# Mutating an antibody Fv against PilT

The target is twitching motility protein PilT from Actinomycetota, possibly a single domain of it.

Target sequence: MSLVLDAGALLAIDRRDRQVGAILRVAQQERIAVRTSPAAVAQVWRHGARQAQLAKILAGVAAPPLDLETGRRLGALLGVAGGSDVVDAHVASLARADDRVLTSDPDDLRDLLDALAVEADVVRV

The binder is an antibody Fv, with heavy (HC) and light (LC) chains.

Starting sequences: VH: QVQLQQPGTELVKPGASVKLSCKASGYDIEEYAQHWVKQRPGQGLEWIGHIYALFGIINYNEKFKRMATLTVDKSSSTAYMQLSSLTSEDSAVYYCARFILSRERRDDYWGQGTSVTVSS VL: EIQMTQTTSSLSASLGDRVTISCRASQDISKYVNWYQQKPDGTVKLLIYYASNLQSGVPSRFSGSGSGTDYSLTISNLEQEDIATYFCQQSYKRPLTFGGGTKLEIK

Modelled complex:
């Protein structure tokens, strides 16, 4: 089991949300891997000096690249699912069975996970 | 046009294995999830599992996890399901299918099914 | 796992009738229910997805409704080609599960 964060979850970290903070504290204690999309980071990151909490958390988060091969896979997924949100597609594609996806948009993430046929928990934040 | 082609029948002895094929045409087989479904005579449908090769995703119904193995061969555009240690309870029609389970569902393609008979 | 129950295993009706086939889930499935038609030759076809959405190419005499645990498929103005077995199927959680089916016969 690992955690996958979308942009909404990253924004919640930036705002020091108590629910997300508690989840991440437990993940650190249990050595649970945390992943996000570099594109989701780009949606939230503006001024590092004003985003110290997000910077601290991101130091321990894996961010697999959105390279050309990944771009082709995400395009195929979006074609199947009927969507256009590349960032949500990348986030969903990082999830595996029994993972938790932290998101502010659980319905859209669920649709992508269903298209991937992946059984992951979608947690609203 | 999308088609899924399955052999009509397979005759297998108890305790043996069988490898069922599902040849996909009209699309790149790795770009879609391939599902397998069992139907015993006169009974309902049971989901066995699926494989989404482009993403390296394979999931099984726990009931079938010890006997079923799903693979995809992109070069022959064929999905395979190997069933092992067969008993008479495994006599059934086995469907392959391509379908999407989201609220925005757009796919529904089924093979005609392979009738597997397990007899001594 | 989530059980899908179709209490009516067979149903007999006349051409032109309206019939309703019920399906109950063992828990709330938030409209993640699909309806399939299986013709006597074994051909399987999706009719309705997400409780009420009509699949492309399916006649409008088919409709779906429901929420929570209780769902139904309605077929209005029955035609000869509607002789089939109808299955509900939940896609809320894995493993995917189907109802036992309702066989429709036309008098």

The site is mostly helical. It combines nonpolar residues (L74, A76, L77, V80, A115, L116), bordered by R73 and S93, with a charged stretch (D107, D108, R110, D111, D114) and a loop (A117, V118, E119). All structures and outcomes here come from a computational model, and real binding may differ.

Binder residues are marked HC or LC, and unmarked ones are the target's. Numbering is sequential along each chain and follows no antibody scheme. Each mutant is compared with the parent, the best design so far.

## HC I100Y

HC I100, in CDR-H3, packs against V80 and A115. With tyrosine here, predicted affinity falls sharply, and the model cannot place the Fv reliably. A large ring with a polar tip probably fits poorly where a compact aliphatic side chain sat. The starting design remains the parent.

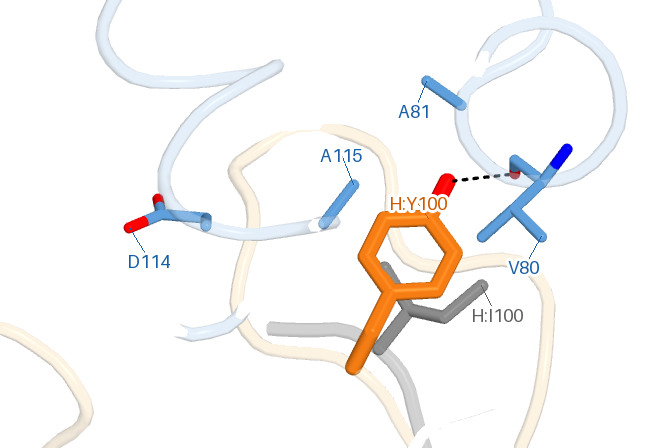
HC I100Y beside V80, A81, D114 and A115, with the old side chain gray, the new one orange and target residues blue. These views use one predicted model apiece and draw its polar contacts as dashes; only those that persist from model to model count as bonds in the text.

## HC F55L/S102H

HC F55, in CDR-H2, lies against R73, L77, S93 and L116, and its backbone hydrogen-bonds to R96. HC S102, in CDR-H3, only grazes D111 and D114.

Predicted binding is much weaker, with no dependable pose, and the pair is dropped. Leucine may cover too little of the nonpolar surface, though the bulkier histidine could also be responsible.

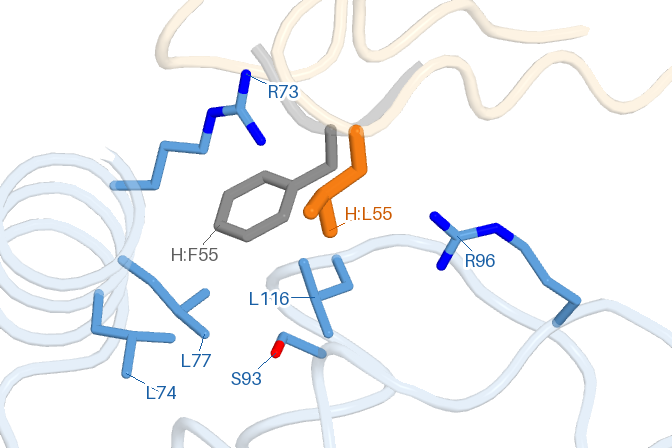
HC F55L, overlaid on the parent's pose, near R73, L77, S93 and L116.

## HC A33I/L101R

HC A33, in CDR-H1, has no stable contact with the target, and HC L101, in CDR-H3, just brushes D114. Predicted affinity rises, making this mutant the parent.

HC R101 packs against D114 and forms a salt bridge with it, despite lying near the positive R110. HC I33 lightly touches A115, L116 and A117. Elsewhere, HC R103 and LC R94 gain hydrogen bonds to the backbones of D107 and A117 respectively, while HC H50 loses A117 and HC F55 loses S93. The salt bridge is a plausible source of the gain, but neither mutation is tested alone.

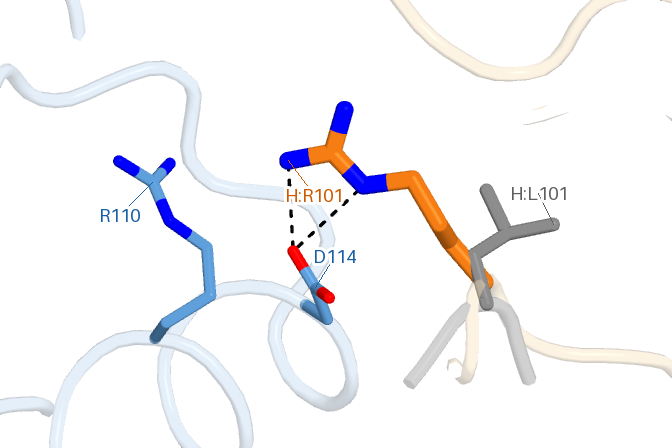
HC L101R with R110 and D114.

## HC Y52F

HC Y52, in CDR-H2, rests against L116, and phenylalanine removes only its hydroxyl. Predicted affinity drops steeply, the pose becomes uncertain, and tyrosine stays. The hydroxyl may help position the ring or its loop, but packing against L116 does not explain so large an effect.

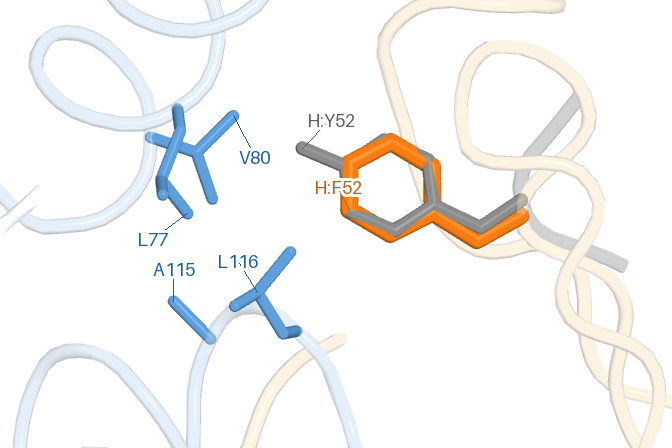
HC Y52F near L77, V80, A115 and L116.

## HC Y52F/I100P

Here the ring on L116 changes together with HC I100, which contacts V80 and A115. The mutant has far weaker predicted binding and no reliable pose, so it is set aside. Proline could distort CDR-H3, but HC Y52F already causes a large loss alone, which hides any separate effect.

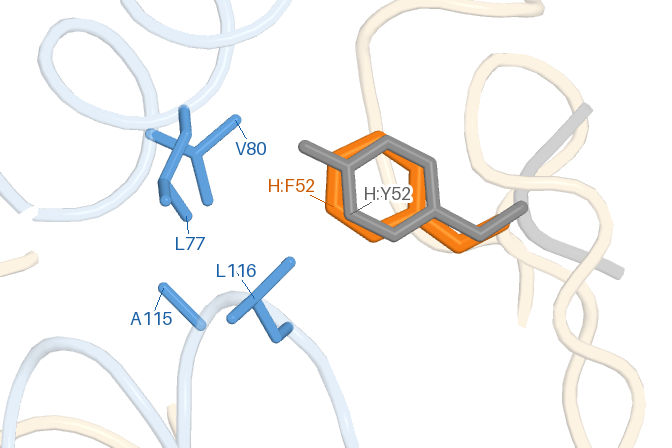
HC Y52F from the double mutant, with L77, V80, A115 and L116.

## HC F55W

In the parent, HC F55 packs against R73, L77 and L116. Tryptophan gives stronger predicted binding and is carried forward.

HC W55 keeps those partners, reaches L74 and restores contact with S93. Its broader ring probably buries more nonpolar surface, including the aliphatic stem of R73. This is a single mutation, so the gain can be assigned to it.

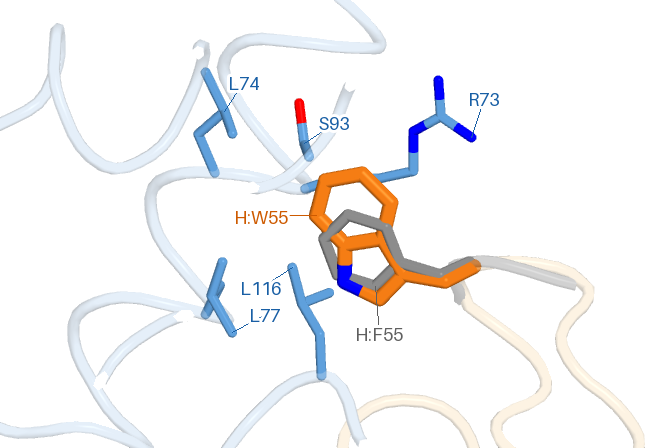
HC F55W among R73, L74, L77, S93 and L116.

## HC Y52F/L54I

HC Y52 contacts L116, and HC L54, also in CDR-H2, lies along R73. Changing both lowers predicted affinity greatly, and the parent stands.

The Fv shifts on the target. HC F52 now meets A76, L77 and V80, while HC I54 touches R73 and A76 and makes a backbone hydrogen bond to R73. In CDR-H3, HC I100 loses A115 and HC R103 loses its hydrogen bond to D107. The new contacts apparently cannot compensate for the altered seating.

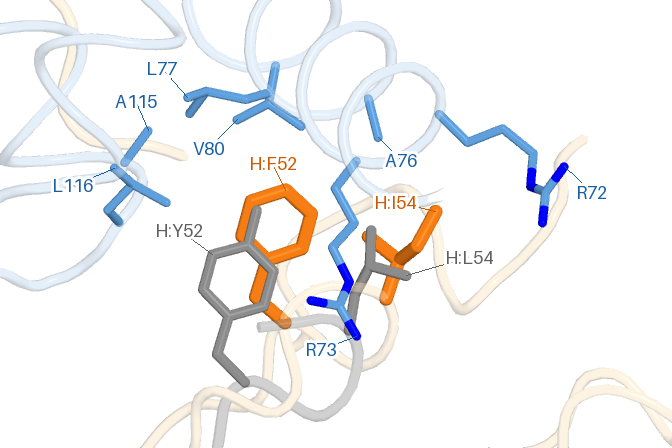
HC Y52F/L54I with R73, A76, L77, V80 and L116.

## HC Y32A

HC Y32, in CDR-H1, covers V80. Trimming it to alanine makes predicted binding much weaker, so the tyrosine is retained. HC A32 has no lasting target contact, although HC R103 gains packing against D107. A methyl group is probably too short to shield V80.

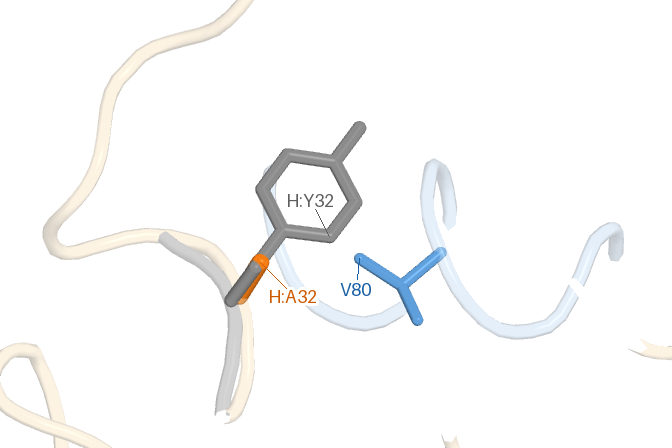
HC Y32A beside V80.

## HC L54I/LC K93N

HC L54 packs against R73, while LC K93, in CDR-L3, scarcely reaches E119. Predicted affinity falls a long way, and neither mutation is kept.

HC I54 still contacts R73 and adds a backbone hydrogen bond to it, while LC N93 loses touch with the target. Removing a positive charge near E119 may hurt, as may the branching of isoleucine near the backbone, but these small contact changes hardly account for the loss.

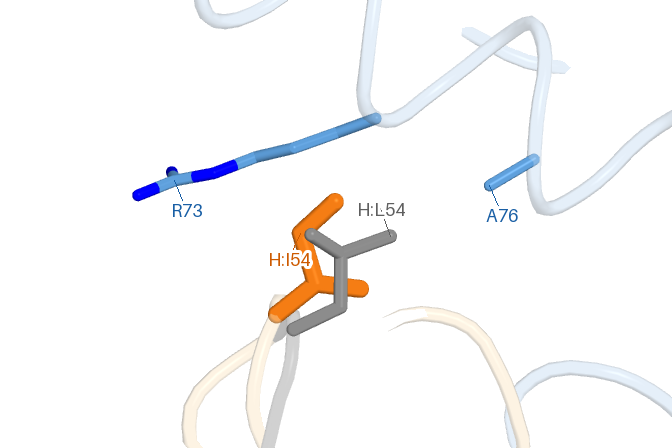
HC L54I next to R73 and A76.

## HC Y52S/LC Y32K

HC Y52 sits on L116, and LC Y32, in CDR-L1, hydrogen-bonds to D114. Predicted binding weakens severely, leaving no trustworthy pose, and the parent is unchanged. Serine offers a hydroxyl without the ring's reach. Lysine might pair with D114 but could also repel R110. Either mutation could cause the loss.

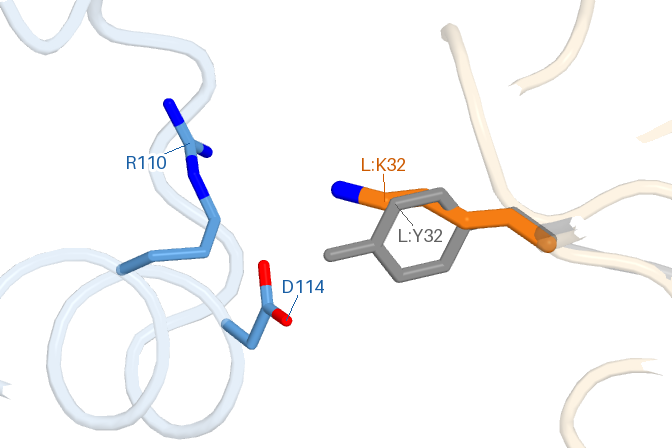
LC Y32K, overlaid on the parent's pose, with R110 and D114.

## HC I33F/Y52A

HC I33 skims A115, L116 and A117, and HC Y52 packs against L116. The result is a large fall in predicted affinity, without a well-defined complex, and the mutant is discarded. A ring at HC 33 seems unable to substitute for the one removed at HC 52, and may add crowding of its own.

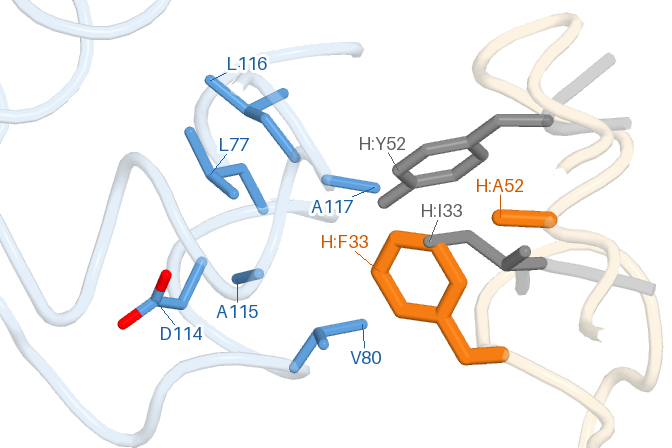
HC I33F/Y52A near L77, V80 and the stretch from D114 to A117.

## HC E104K/R105N

In CDR-H3, HC E104 makes no consistent contact and HC R105 only grazes G82. Predicted binding is stronger, and both mutations enter the parent.

HC K104 forms a salt bridge with D111, while HC N105 has no steady partner. HC R101 gains a salt bridge with E119, HC H50 returns to A117, and HC R103 trades its hydrogen bond to D107 for packing. Swapping a negative charge for a positive one probably suits this acidic stretch, though the asparagine may also contribute.

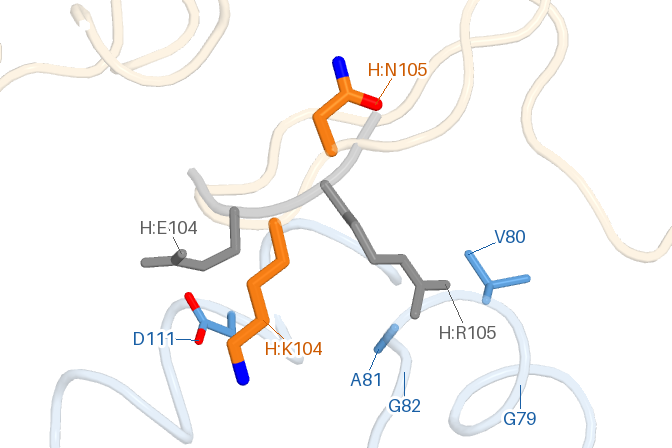
HC E104K/R105N with D111 and the segment from G79 to G82.

## HC I57L/N59M

In CDR-H2, HC I57 packs against L116 and HC N59 hydrogen-bonds to the A117 backbone. Predicted affinity falls, so both original residues stay.

HC L57 only brushes L116 and V118, and HC M59 makes no stable contact. The salt bridge from HC R101 to E119 also disappears. Methionine cannot replace the amide's hydrogen bond, which, together with looser packing, likely weakens the hold on the target loop.

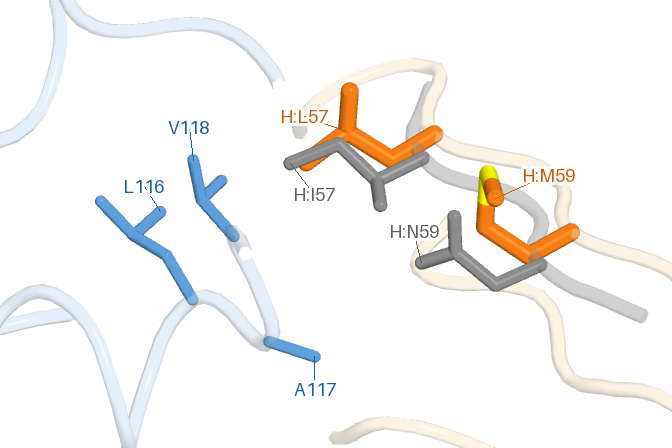
HC I57L/N59M beside L116, A117 and V118.

## HC L54I/I100P

HC L54 contacts R73, and HC I100 contacts V80. This mutant shows weaker predicted binding and is not adopted.

HC I54 keeps R73 and adds the backbone hydrogen bond, but HC P100 loses V80. New packing appears around D111 and D114, while HC H50 leaves A117. Uncovering V80 is a plausible cost, though it cannot be separated from HC L54I.

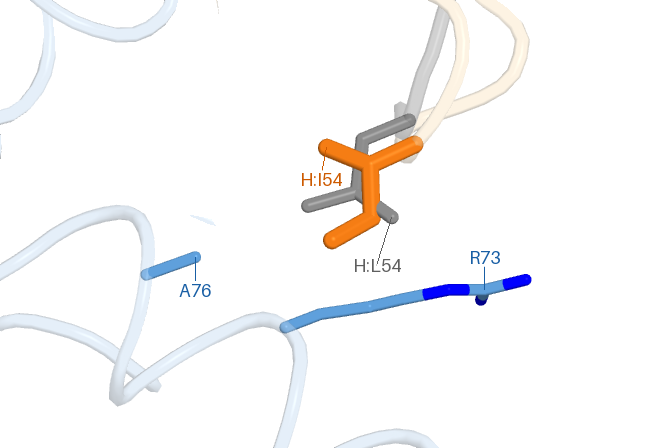
HC L54I from the double mutant, with R73 and A76.

## HC Y32H/L54I

HC Y32 lies on V80 and HC L54 on R73. With both replaced, predicted affinity declines and the parent is retained.

HC H32 still touches V80, and HC I54 again packs against and hydrogen-bonds to R73. HC H50 loses A117 and HC R101 loses E119. The smaller, more polar histidine may cover V80 less well. However, every mutant carrying HC L54I has weaker predicted binding, so that mutation is also suspect, although never tested alone.

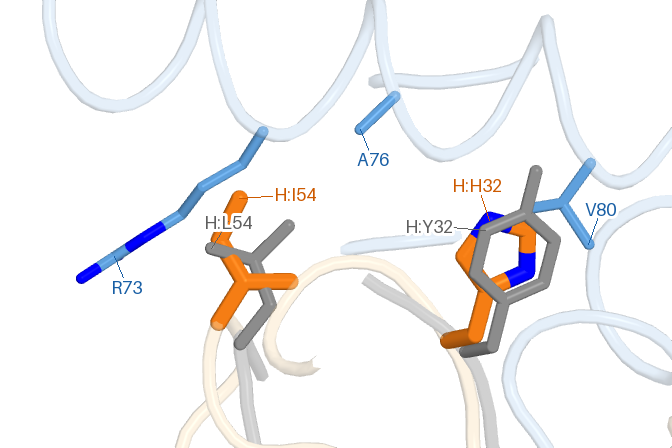
HC Y32H/L54I with R73, A76 and V80.

## HC Y52F/R103S

HC Y52 packs against L116. HC R103, in CDR-H3, lies against D107 and forms a salt bridge with D111. Predicted binding is far weaker, no convincing pose emerges, and the pair is dropped. Serine cannot supply the salt bridge, but HC Y52F could explain the result by itself.

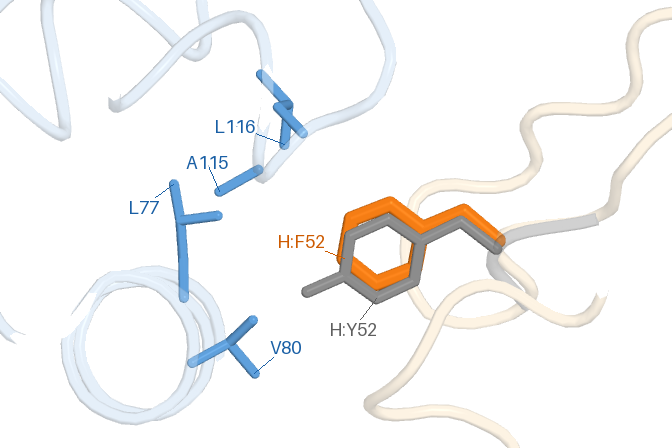
HC Y52F, overlaid on the parent's pose, near L77, V80, A115 and L116.

## HC S102G/LC R94L

HC S102 lightly touches D114. LC R94, in CDR-L3, hydrogen-bonds to the A117 backbone and engages E119 through packing, a backbone hydrogen bond and a salt bridge. Predicted affinity rises, and this mutant becomes the parent.

LC L94 keeps the packing and backbone bond with E119 but gives up the salt bridge and the bond to A117. HC G102 still grazes D114, and HC I57 gains packing against A117. The contacts do not readily explain the gain. Glycine may relax CDR-H3, or leucine may be cheaper to bury while HC R101 still pairs with E119.

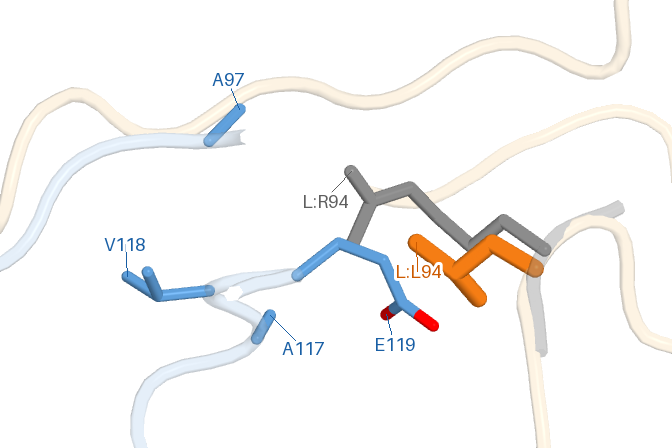
LC R94L with A97, A117, V118 and E119.

## What the target wants from a binder

The best design carries HC A33I/F55W/L101R/S102G/E104K/R105N and LC R94L. Its predicted binding is much stronger than that of the starting design, and its interface is modelled with confidence.

Final sequences: VH: QVQLQQPGTELVKPGASVKLSCKASGYDIEEYIQHWVKQRPGQGLEWIGHIYALWGIINYNEKFKRMATLTVDKSSSTAYMQLSSLTSEDSAVYYCARFIRGRKNRDDYWGQGTSVTVSS VL: EIQMTQTTSSLSASLGDRVTISCRASQDISKYVNWYQQKPDGTVKLLIYYASNLQSGVPSRFSGSGSGTDYSLTISNLEQEDIATYFCQQSYKLPLTFGGGTKLEIK

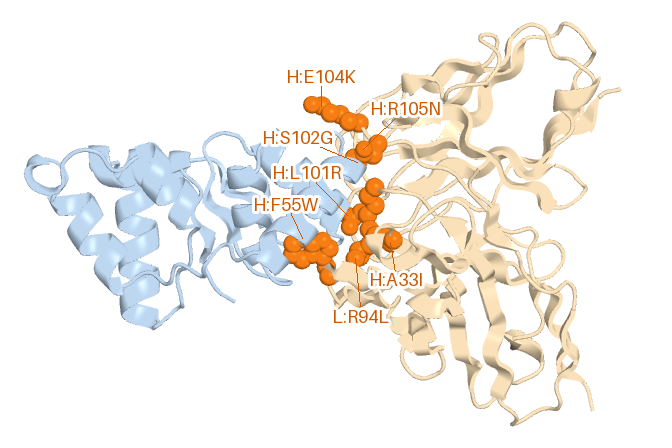
The final complex, with the target pale blue, the binder pale orange and the mutated side chains as orange spheres.

The predictions favor broad, well-fitted cover of the nonpolar surface. That means tryptophan at HC 55 across R73, L74, L77, S93 and L116, and tyrosine at HC 52 against L116. V80 is best served by tyrosine at HC 32 and isoleucine at HC 100. These positions have the firmest support, from single mutations.

Along the acidic stretch, the predictions favor positive CDR-H3 side chains, with HC R101 reaching D114 and E119 and HC R103 reaching D111. Lysine at HC 104 fits this pattern, although its salt bridge is not among the final contacts. LC Y32 and LC Y92 rest against R110. The target loop suits nonpolar packing from HC I57 and LC L94, along with hydrogen bonds to its backbone from HC N59 and the LC L94 main chain.

The predictions argue against replacing HC Y52, even with phenylalanine, shrinking HC Y32, or putting tyrosine at HC 100. Proline at HC 100, isoleucine at HC 54 and the HC I57L/N59M pair are also disfavored, on evidence from double mutants only.